# Edits to a nanobody against a DUF4242 protein

The target is a DUF4242 domain-containing protein from a Myxococcales bacterium.

Target sequence: MVVFEVYLTPGANPEELFTRETLEETRAKVMTLEEAERSGLSGFKPTEHPGELRLVMCDDREARFVHMRLEGSGIVSSFRGHEVDAELR

Starting nanobody, numbered sequentially: EVQLQESGGGLVQAGGSLRLSCAASGSIARYDLLGWYRQAPGKQREVVAVILKSGRTYYVDSVKGRFTISRDNAKNTVYLQMNSLKPEDTAVYYCNVESWDGKTPSEWGKGTLVTVSS

Co-folded model of the target and the binder:
């Protein structure tokens, strides 16, 4: 699995990060830090305002597509990605 | 930023083998994802194989067991070993490198043509 730590621009609507069609196609999951911790993910330390942080988790297969979407997004102020061993399901 | 150059493409009979190389102008060790992609005429570019910084790999189902991605960080080169080639593998093959730091643009090679005759 790959996780992207994504900070949204102030005032952005998190649901605009990916379309429903994109989420279904990629099976990516978008979580707040709290949601991710409840799912058993840990070790994420916010470097910016935590309320703007979203964790985007995807399969290794989808990592390039998710990365490309984040690069092109008008509501992403910054992001960083890395590999994780955890699986969400 | 690095520059990528693919080589090793060409014409081959079905059942044959080719080894593609992607030479980088600089270090590849720090990239999070290195990959091979292909585009057949009139089709969208598709993933073939990727290798992550950890060494984890992914292959599209149509090439599993036939293709192997690898890298040599000392030579700054990514490889695609292609065995048991089929006419449906005919495409321009591209290499790509990505850093997930939110700052570095991904880089693409210019492509190398692979033609598999029946």
């Amino acid at each position: 699995m790959v996780v992207f730590e994504v900070y949204l621009t102030p005032g952005a609507n998190p649901e605009e990060l990916f379309t429903r069609e994109t989420l279904e196609e990629t099976r990516a999951k978008v979580m707040t830090l709290e949601e991710a911790e409840r799912s058993g993910l840990s070790g994420f330390k916010p470097t910016e305002h935590p309320g703007e942080l979203r964790l985007v988790m995807c399969d290794d297969r989808e990592a390039r597509f998710v990365h490309m979407r984040l690069e092109g997004s008008g509501i992403v102020s910054s992001f960083r990605g890395h590999e994780v061993d955890a699986e969400l399901r | 930023e690095v520059q990528l150059q693919e080589s090793g493409g060409g014409l081959v009979q079905a059942g044959g083998s080719l080894r593609l190389s992607c030479a980088a102008s600089g270090s590849i060790a720090r990239y999070d994802l290195l990959g091979w992609y292909r585009q057949a005429p009139g089709k969208q570019r598709e993933v073939v194989a990727v290798i992550l910084k950890s060494g984890r790999t992914y292959y599209v189902d149509s090439v599993k067991g036939r293709f192997t991605i690898s890298r040599d960080n000392a030579k700054n080169t990514v490889y695609l070993q292609m065995n048991s080639l089929k006419p449906e593998d005919t495409a321009v093959y591209y290499c790509n490198v990505e850093s997930w730091d939110g700052k570095t643009p991904s880089e693409w090679g210019k492509g190398t043509l692979v033609t598999v005759s029946s």

All structures here are computed models, and the binding outcomes drawn from them are predictions rather than measurements.

## 1. T104K/S106H

Thr104 and Ser106, in the binder's CDR3, only graze target Glu71. With T104K/S106H, predicted binding is reduced relative to the starting design. Lys104 rests against Glu71 and the His106 backbone hydrogen-bonds to target Arg64, but binder Glu98 and Ser99 each lose a contact with target His67. The new contacts may come at the expense of better ones.

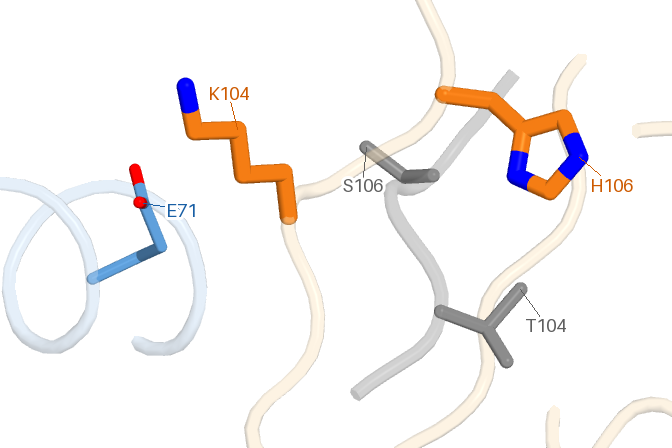
T104K/S106H near target Glu71, with the old binder laid onto the new pose; old side chains are gray, new ones orange and target residues blue. Dashes in these pictures mark polar contacts in a single prediction; the text counts only contacts that most of the models share.

## 2. W100Y

W100Y changes a CDR3 tryptophan that touches target Val2, Phe4, Ala63, His67, Gly81 and His82. The design is expected to be a much weaker binder. The model cannot place it reliably, perhaps because tyrosine is too small and polar to replace the indole on this largely nonpolar patch.

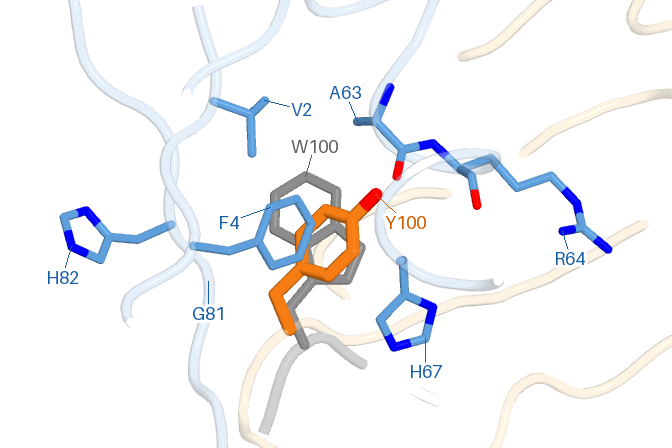
W100Y laid onto the earlier pose, among target residues including Val2, Phe4 and His67.

## 3. R56L

In CDR2, Arg56 forms salt bridges with target Asp60, Glu83 and Asp85 and hydrogen-bonds to the backbone of target Met1. R56L sharply reduces predicted binding. No dependable pose emerges, and the likely reason is that leucine offers this acidic cluster neither charge nor hydrogen bonds.

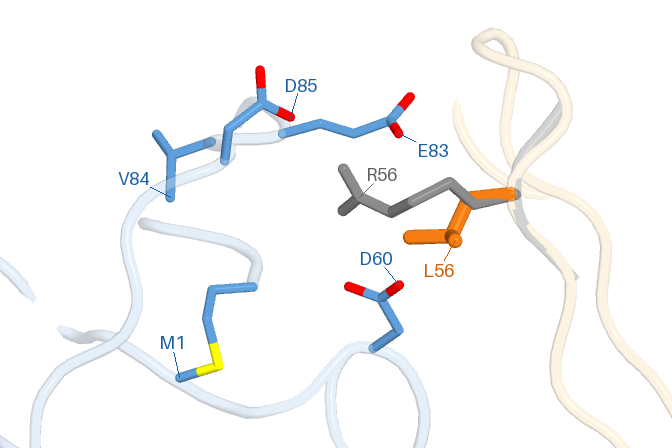
R56L laid onto the earlier pose, near target Asp60, Glu83 and Asp85.

## 4. S54L/R56H

S54L/R56H replaces the same arginine along with binder Ser54, whose backbone and hydroxyl both bond to target Glu83. By the model, binding is far less likely. Leu54 keeps only the backbone bond, and His56 hydrogen-bonds to target Asp60 without any salt bridge. Lost charge pairing is a plausible cause, though the two edits are not separated.

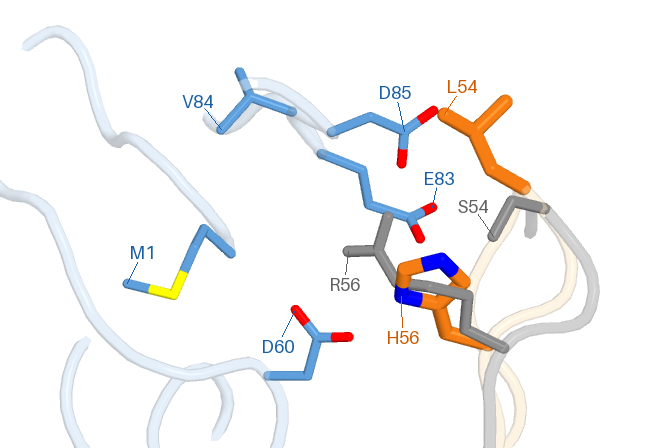
S54L/R56H beside target Asp60, Glu83 and Asp85.

## 5. S106D

S106D puts a carboxylate where binder Ser106 brushes target Glu71. Predicted binding is improved, and this becomes the best design so far. The contacts do not explain the gain: Asp106 lies near the like charge of Glu71, while binder Glu98 and Trp108 stop packing against target Arg64.

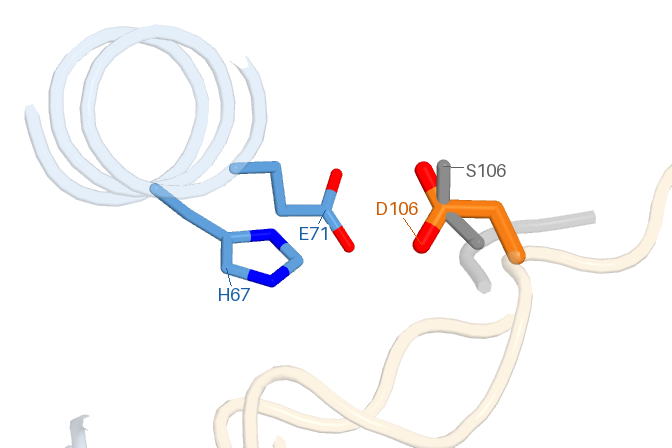
S106D near target His67 and Glu71.

## 6. L52N/E98D

With S106D in place, L52N/E98D alters CDR2 Leu52, which lies against target Asp60 and Glu83, and CDR3 Glu98, which hydrogen-bonds to target His67. Predicted binding falls steeply, and the complex has no reliable pose. Asparagine may sacrifice the leucine's packing, or aspartate may suit His67 poorly.

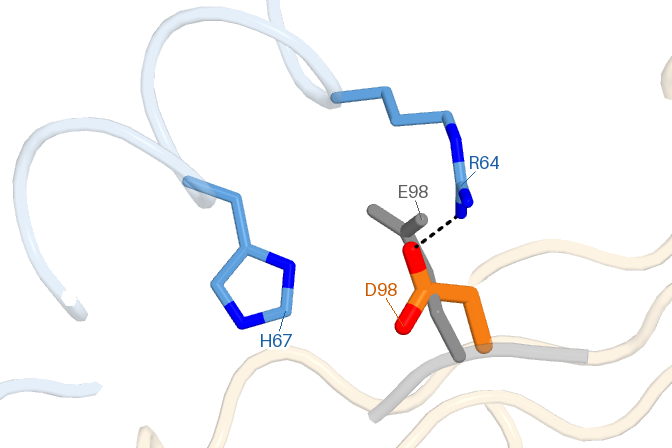
E98D near target Arg64 and His67.

## 7. D101E

D101E adds one methylene to CDR3 Asp101, which only skims target Phe79. A much weaker binder is expected. Yet Glu101 gains a salt bridge with target Arg80, and binder Gly102 and Lys103 add hydrogen bonds to the target backbone. These contacts leave the loss unexplained.

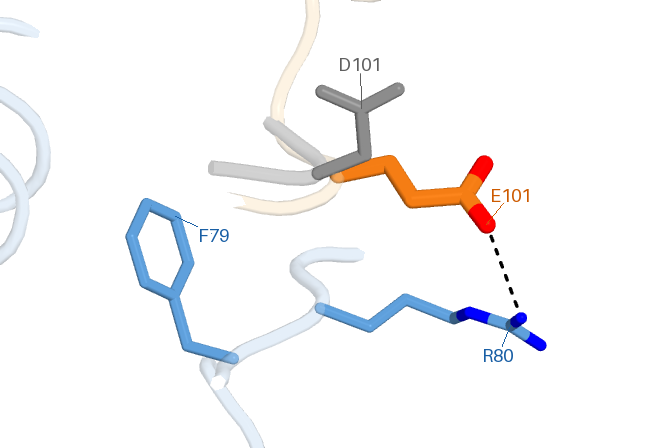
D101E beside target Phe79 and Arg80.

## 8. L33V/R56K

L33V/R56K shortens CDR1 Leu33, which leans on target Arg64, and swaps the arginine at the acidic cluster for lysine. Predicted binding is reduced. Val33 has no lasting contact with the target, and Lys56 pairs only with target Asp60. From this design alone, either loss could be responsible.

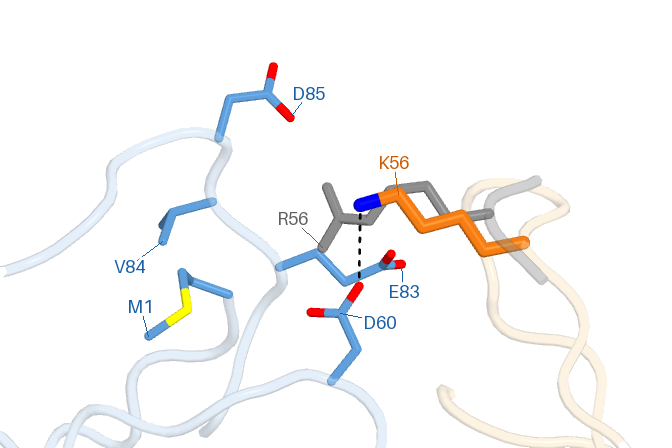
R56K facing target Asp60, Glu83 and Asp85.

## 9. D101K

D101K reverses the charge of binder Asp101, at the edge of target Phe79. The model finds this design less likely to bind. Lys101 lies against target Arg80, where repulsion is possible. Since glutamate also fares poorly, charge cannot be the whole explanation, and the loop may prefer a short side chain.

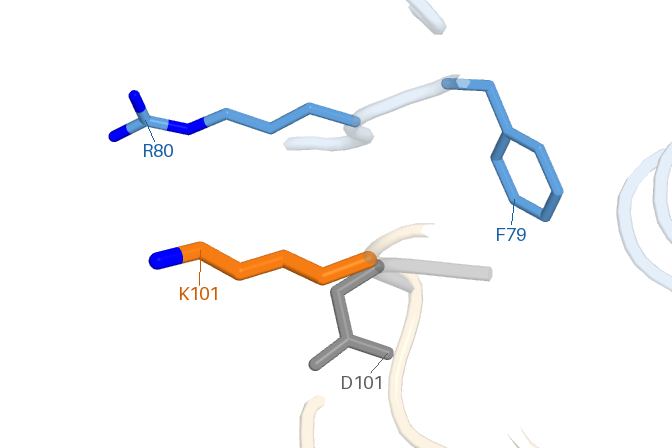
D101K beside target Phe79 and Arg80.

## 10. L33F/D106S

L33F/D106S enlarges the binder leucine touching target Arg64 and restores the serine near target Glu71. The result is expected to be a weaker binder than the best design so far. Phe33 still meets Arg64, while Ser106 has no steady partner. Undoing S106D could account for the decline, so the effect of phenylalanine is uncertain.

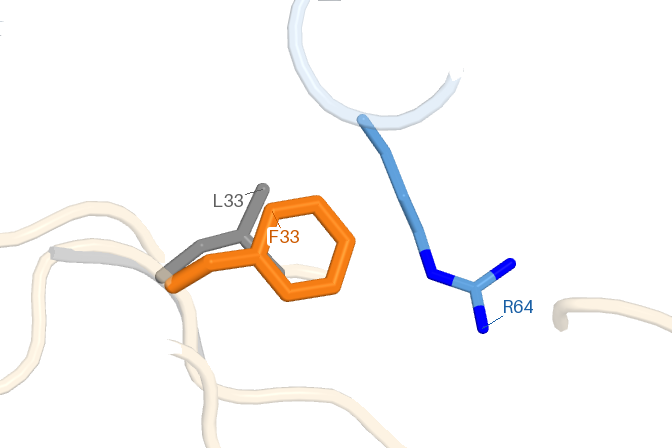
L33F against target Arg64.

## 11. K53R

K53R changes a CDR2 lysine that bonds to target Glu83 through its backbone. Predicted binding is essentially unchanged, and the edit is not kept. Arg53 retains that bond while sitting near the positive charge of target Arg80. A main-chain contact probably depends little on which basic side chain is attached.

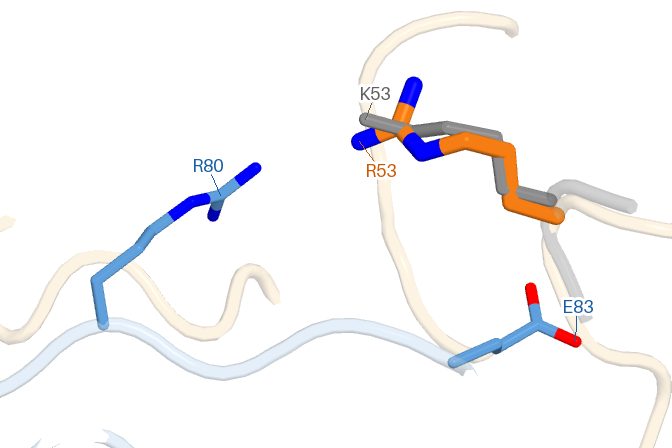
K53R near target Arg80 and Glu83.

## 12. E98Y

Binder Glu98 both touches and hydrogen-bonds to target His67. With E98Y, predicted binding is greatly reduced. The model settles on no trustworthy pose, which suggests that a bulky ring fits poorly against this target helix.

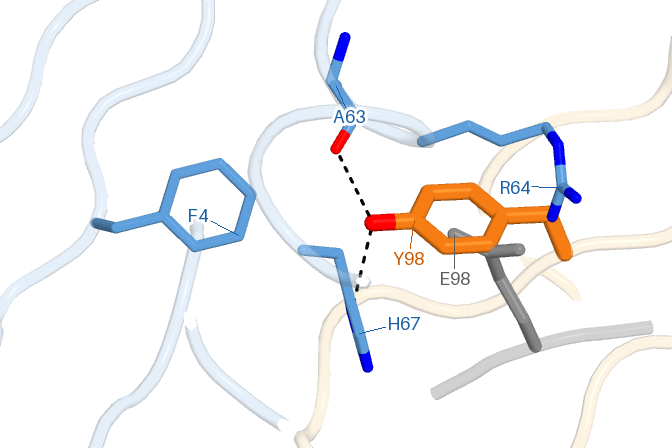
E98Y near target Phe4, Ala63, Arg64 and His67.

## 13. R56K

R56K alone replaces the binder arginine that engages target Met1, Asp60, Glu83 and Asp85. Predicted binding stays about the same, and arginine is retained. Lys56 keeps just the Asp60 salt bridge, so a positive charge seems to matter more than the full network. This also points to L33V as the likely liability in design 8.

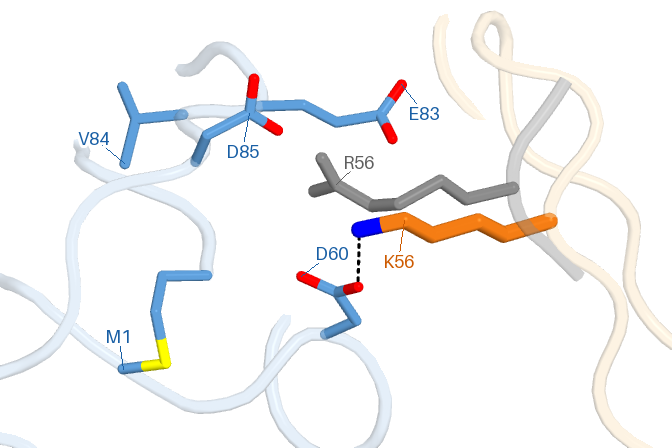
R56K with target Met1, Asp60, Glu83 and Asp85.

## 14. D32N/E98Q

D32N/E98Q turns two binder acids into amides: CDR1 Asp32, in slight contact with target Gly81, and Glu98, bonded to target His67. Binding is much less likely, by the model. Asn32 remains peripheral, while Gln98 keeps its hold on His67 and adds a bond to the backbone of target Arg64. The contacts reveal neither the cause nor the edit responsible.

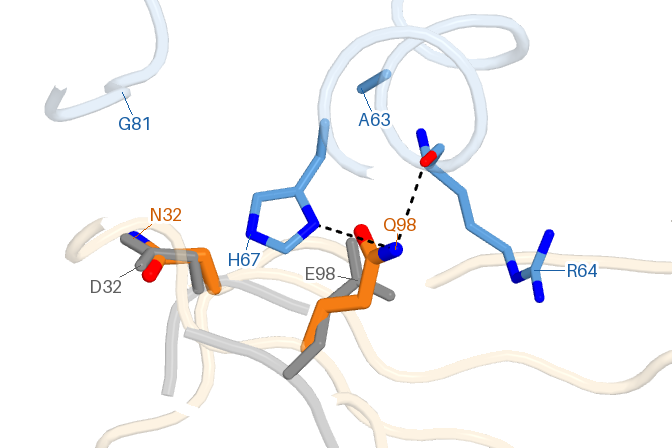
D32N/E98Q near target Arg64, His67 and Gly81.

## 15. T104K

T104K, now on its own, replaces the binder threonine that grazes target Glu71. Predicted binding is reduced. Lys104 hardly reaches Glu71 and forms no salt bridge, so the added charge apparently earns little, although the contacts do not show why it costs anything.

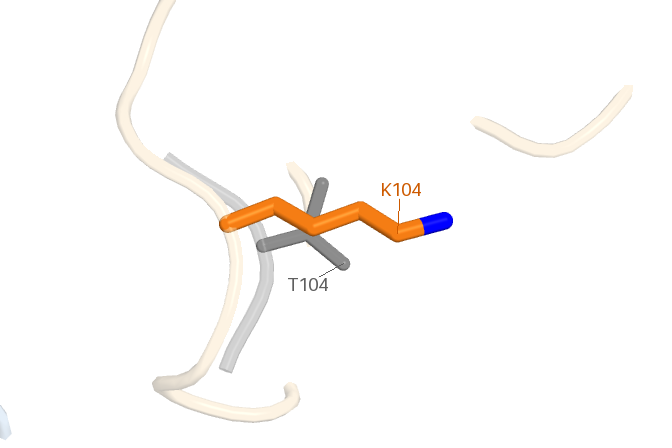
T104K, with no target residue close enough to be drawn.

## 16. Y58P

Y58P puts proline in place of a CDR2 tyrosine resting on target Arg61. The design is expected to be a stronger binder, and the edit is carried forward with S106D. Pro58 touches target Asp60 as well as Arg61. Binder Val47 and the backbone of binder Tyr59 also reach Arg61, and framework Tyr37 meets target Phe65. Removing the large ring may let this face approach more closely.

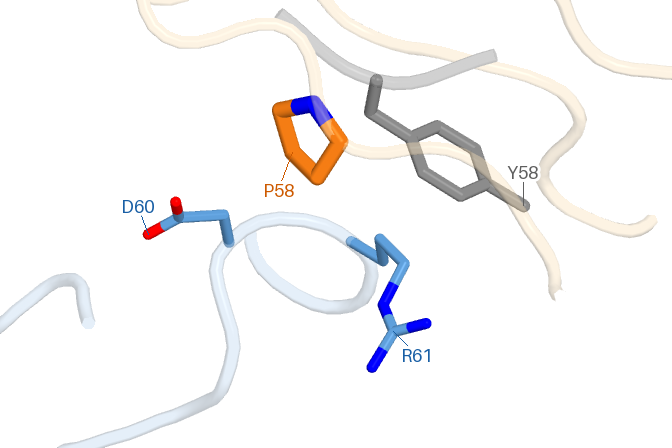
Y58P beside target Asp60 and Arg61.

## 17. P58N/E98N

P58N/E98N replaces that proline, on target Asp60 and Arg61, and binder Glu98, which now has a salt bridge to target Arg64 besides its bond to target His67. Predicted binding is improved, making this the best design so far. Asn58 stays against Arg61, and binder Val50 gains contact with Asp60 and Arg61. Asn98 gives up the salt bridge but keeps the packing and the His67 bond. A charge at binder position 98 thus appears dispensable here, though neither edit can be credited alone.

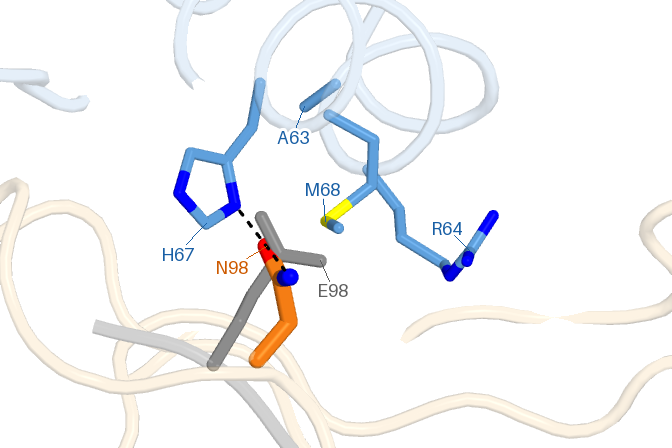
E98N near target Ala63, Arg64, His67 and Met68.

## 18. R56Y/W100F

R56Y/W100F changes binder Arg56, now paired with target Asp60 and Asp85, and binder Trp100, spread over the patch around target Phe4. Predicted binding drops markedly. Tyr56 merely rests on Asp60, and Phe100 stays on the patch but loses target His67, His82 and Glu83. The missing charge and the smaller ring probably both contribute, in line with designs 2 and 3.

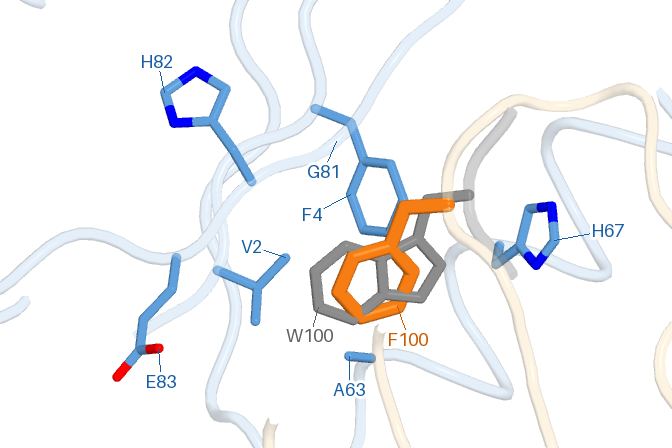
W100F among target residues including Val2, Phe4, His67 and His82.

## What the predictions favor

The best design overall is design 17, which carries Y58N/E98N/S106D and is expected to be a much stronger binder than the starting nanobody.

Final sequence: EVQLQESGGGLVQAGGSLRLSCAASGSIARYDLLGWYRQAPGKQREVVAVILKSGRTNYVDSVKGRFTISRDNAKNTVYLQMNSLKPEDTAVYYCNVNSWDGKTPDEWGKGTLVTVSS

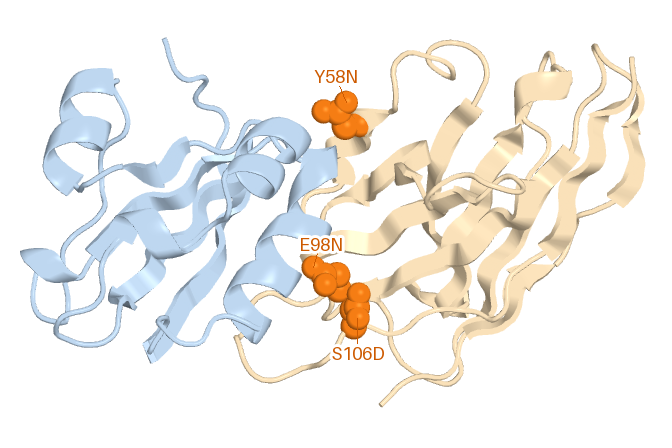
The final complex, with the target pale blue, the binder pale orange and the side chains that differ from the start as orange spheres.

The predictions favor two anchors on the binder. One is tryptophan at position 100, covering target Val2, Phe4, Ala63 and His67 and pairing its backbone with target Gly81. The other is arginine or lysine at position 56, facing the acidic cluster around target Asp60. Beside it, binder Leu52 supplies packing, while Lys53 and Ser54 hydrogen-bond to target Glu83.

Along the target helix, compact side chains fare well. Binder position 58 accepts proline or, together with E98N, asparagine against target Arg61. Position 98 holds target His67 with glutamate or, in that same pairing, asparagine. Aspartate is favored at binder position 106, and in the final model it forms a salt bridge with target Arg64 and touches target Met68. Binder Leu33, Tyr37 and Trp108 also pack around Arg64.

The predictions argue against an uncharged residue at binder position 56, a smaller ring at 100, a bulky ring at 98, longer charged side chains at 101, lysine at 104 and probably a shorter side chain at 33. They also caution against choosing an edit for its new contacts alone, since even an added salt bridge can accompany much weaker predicted binding.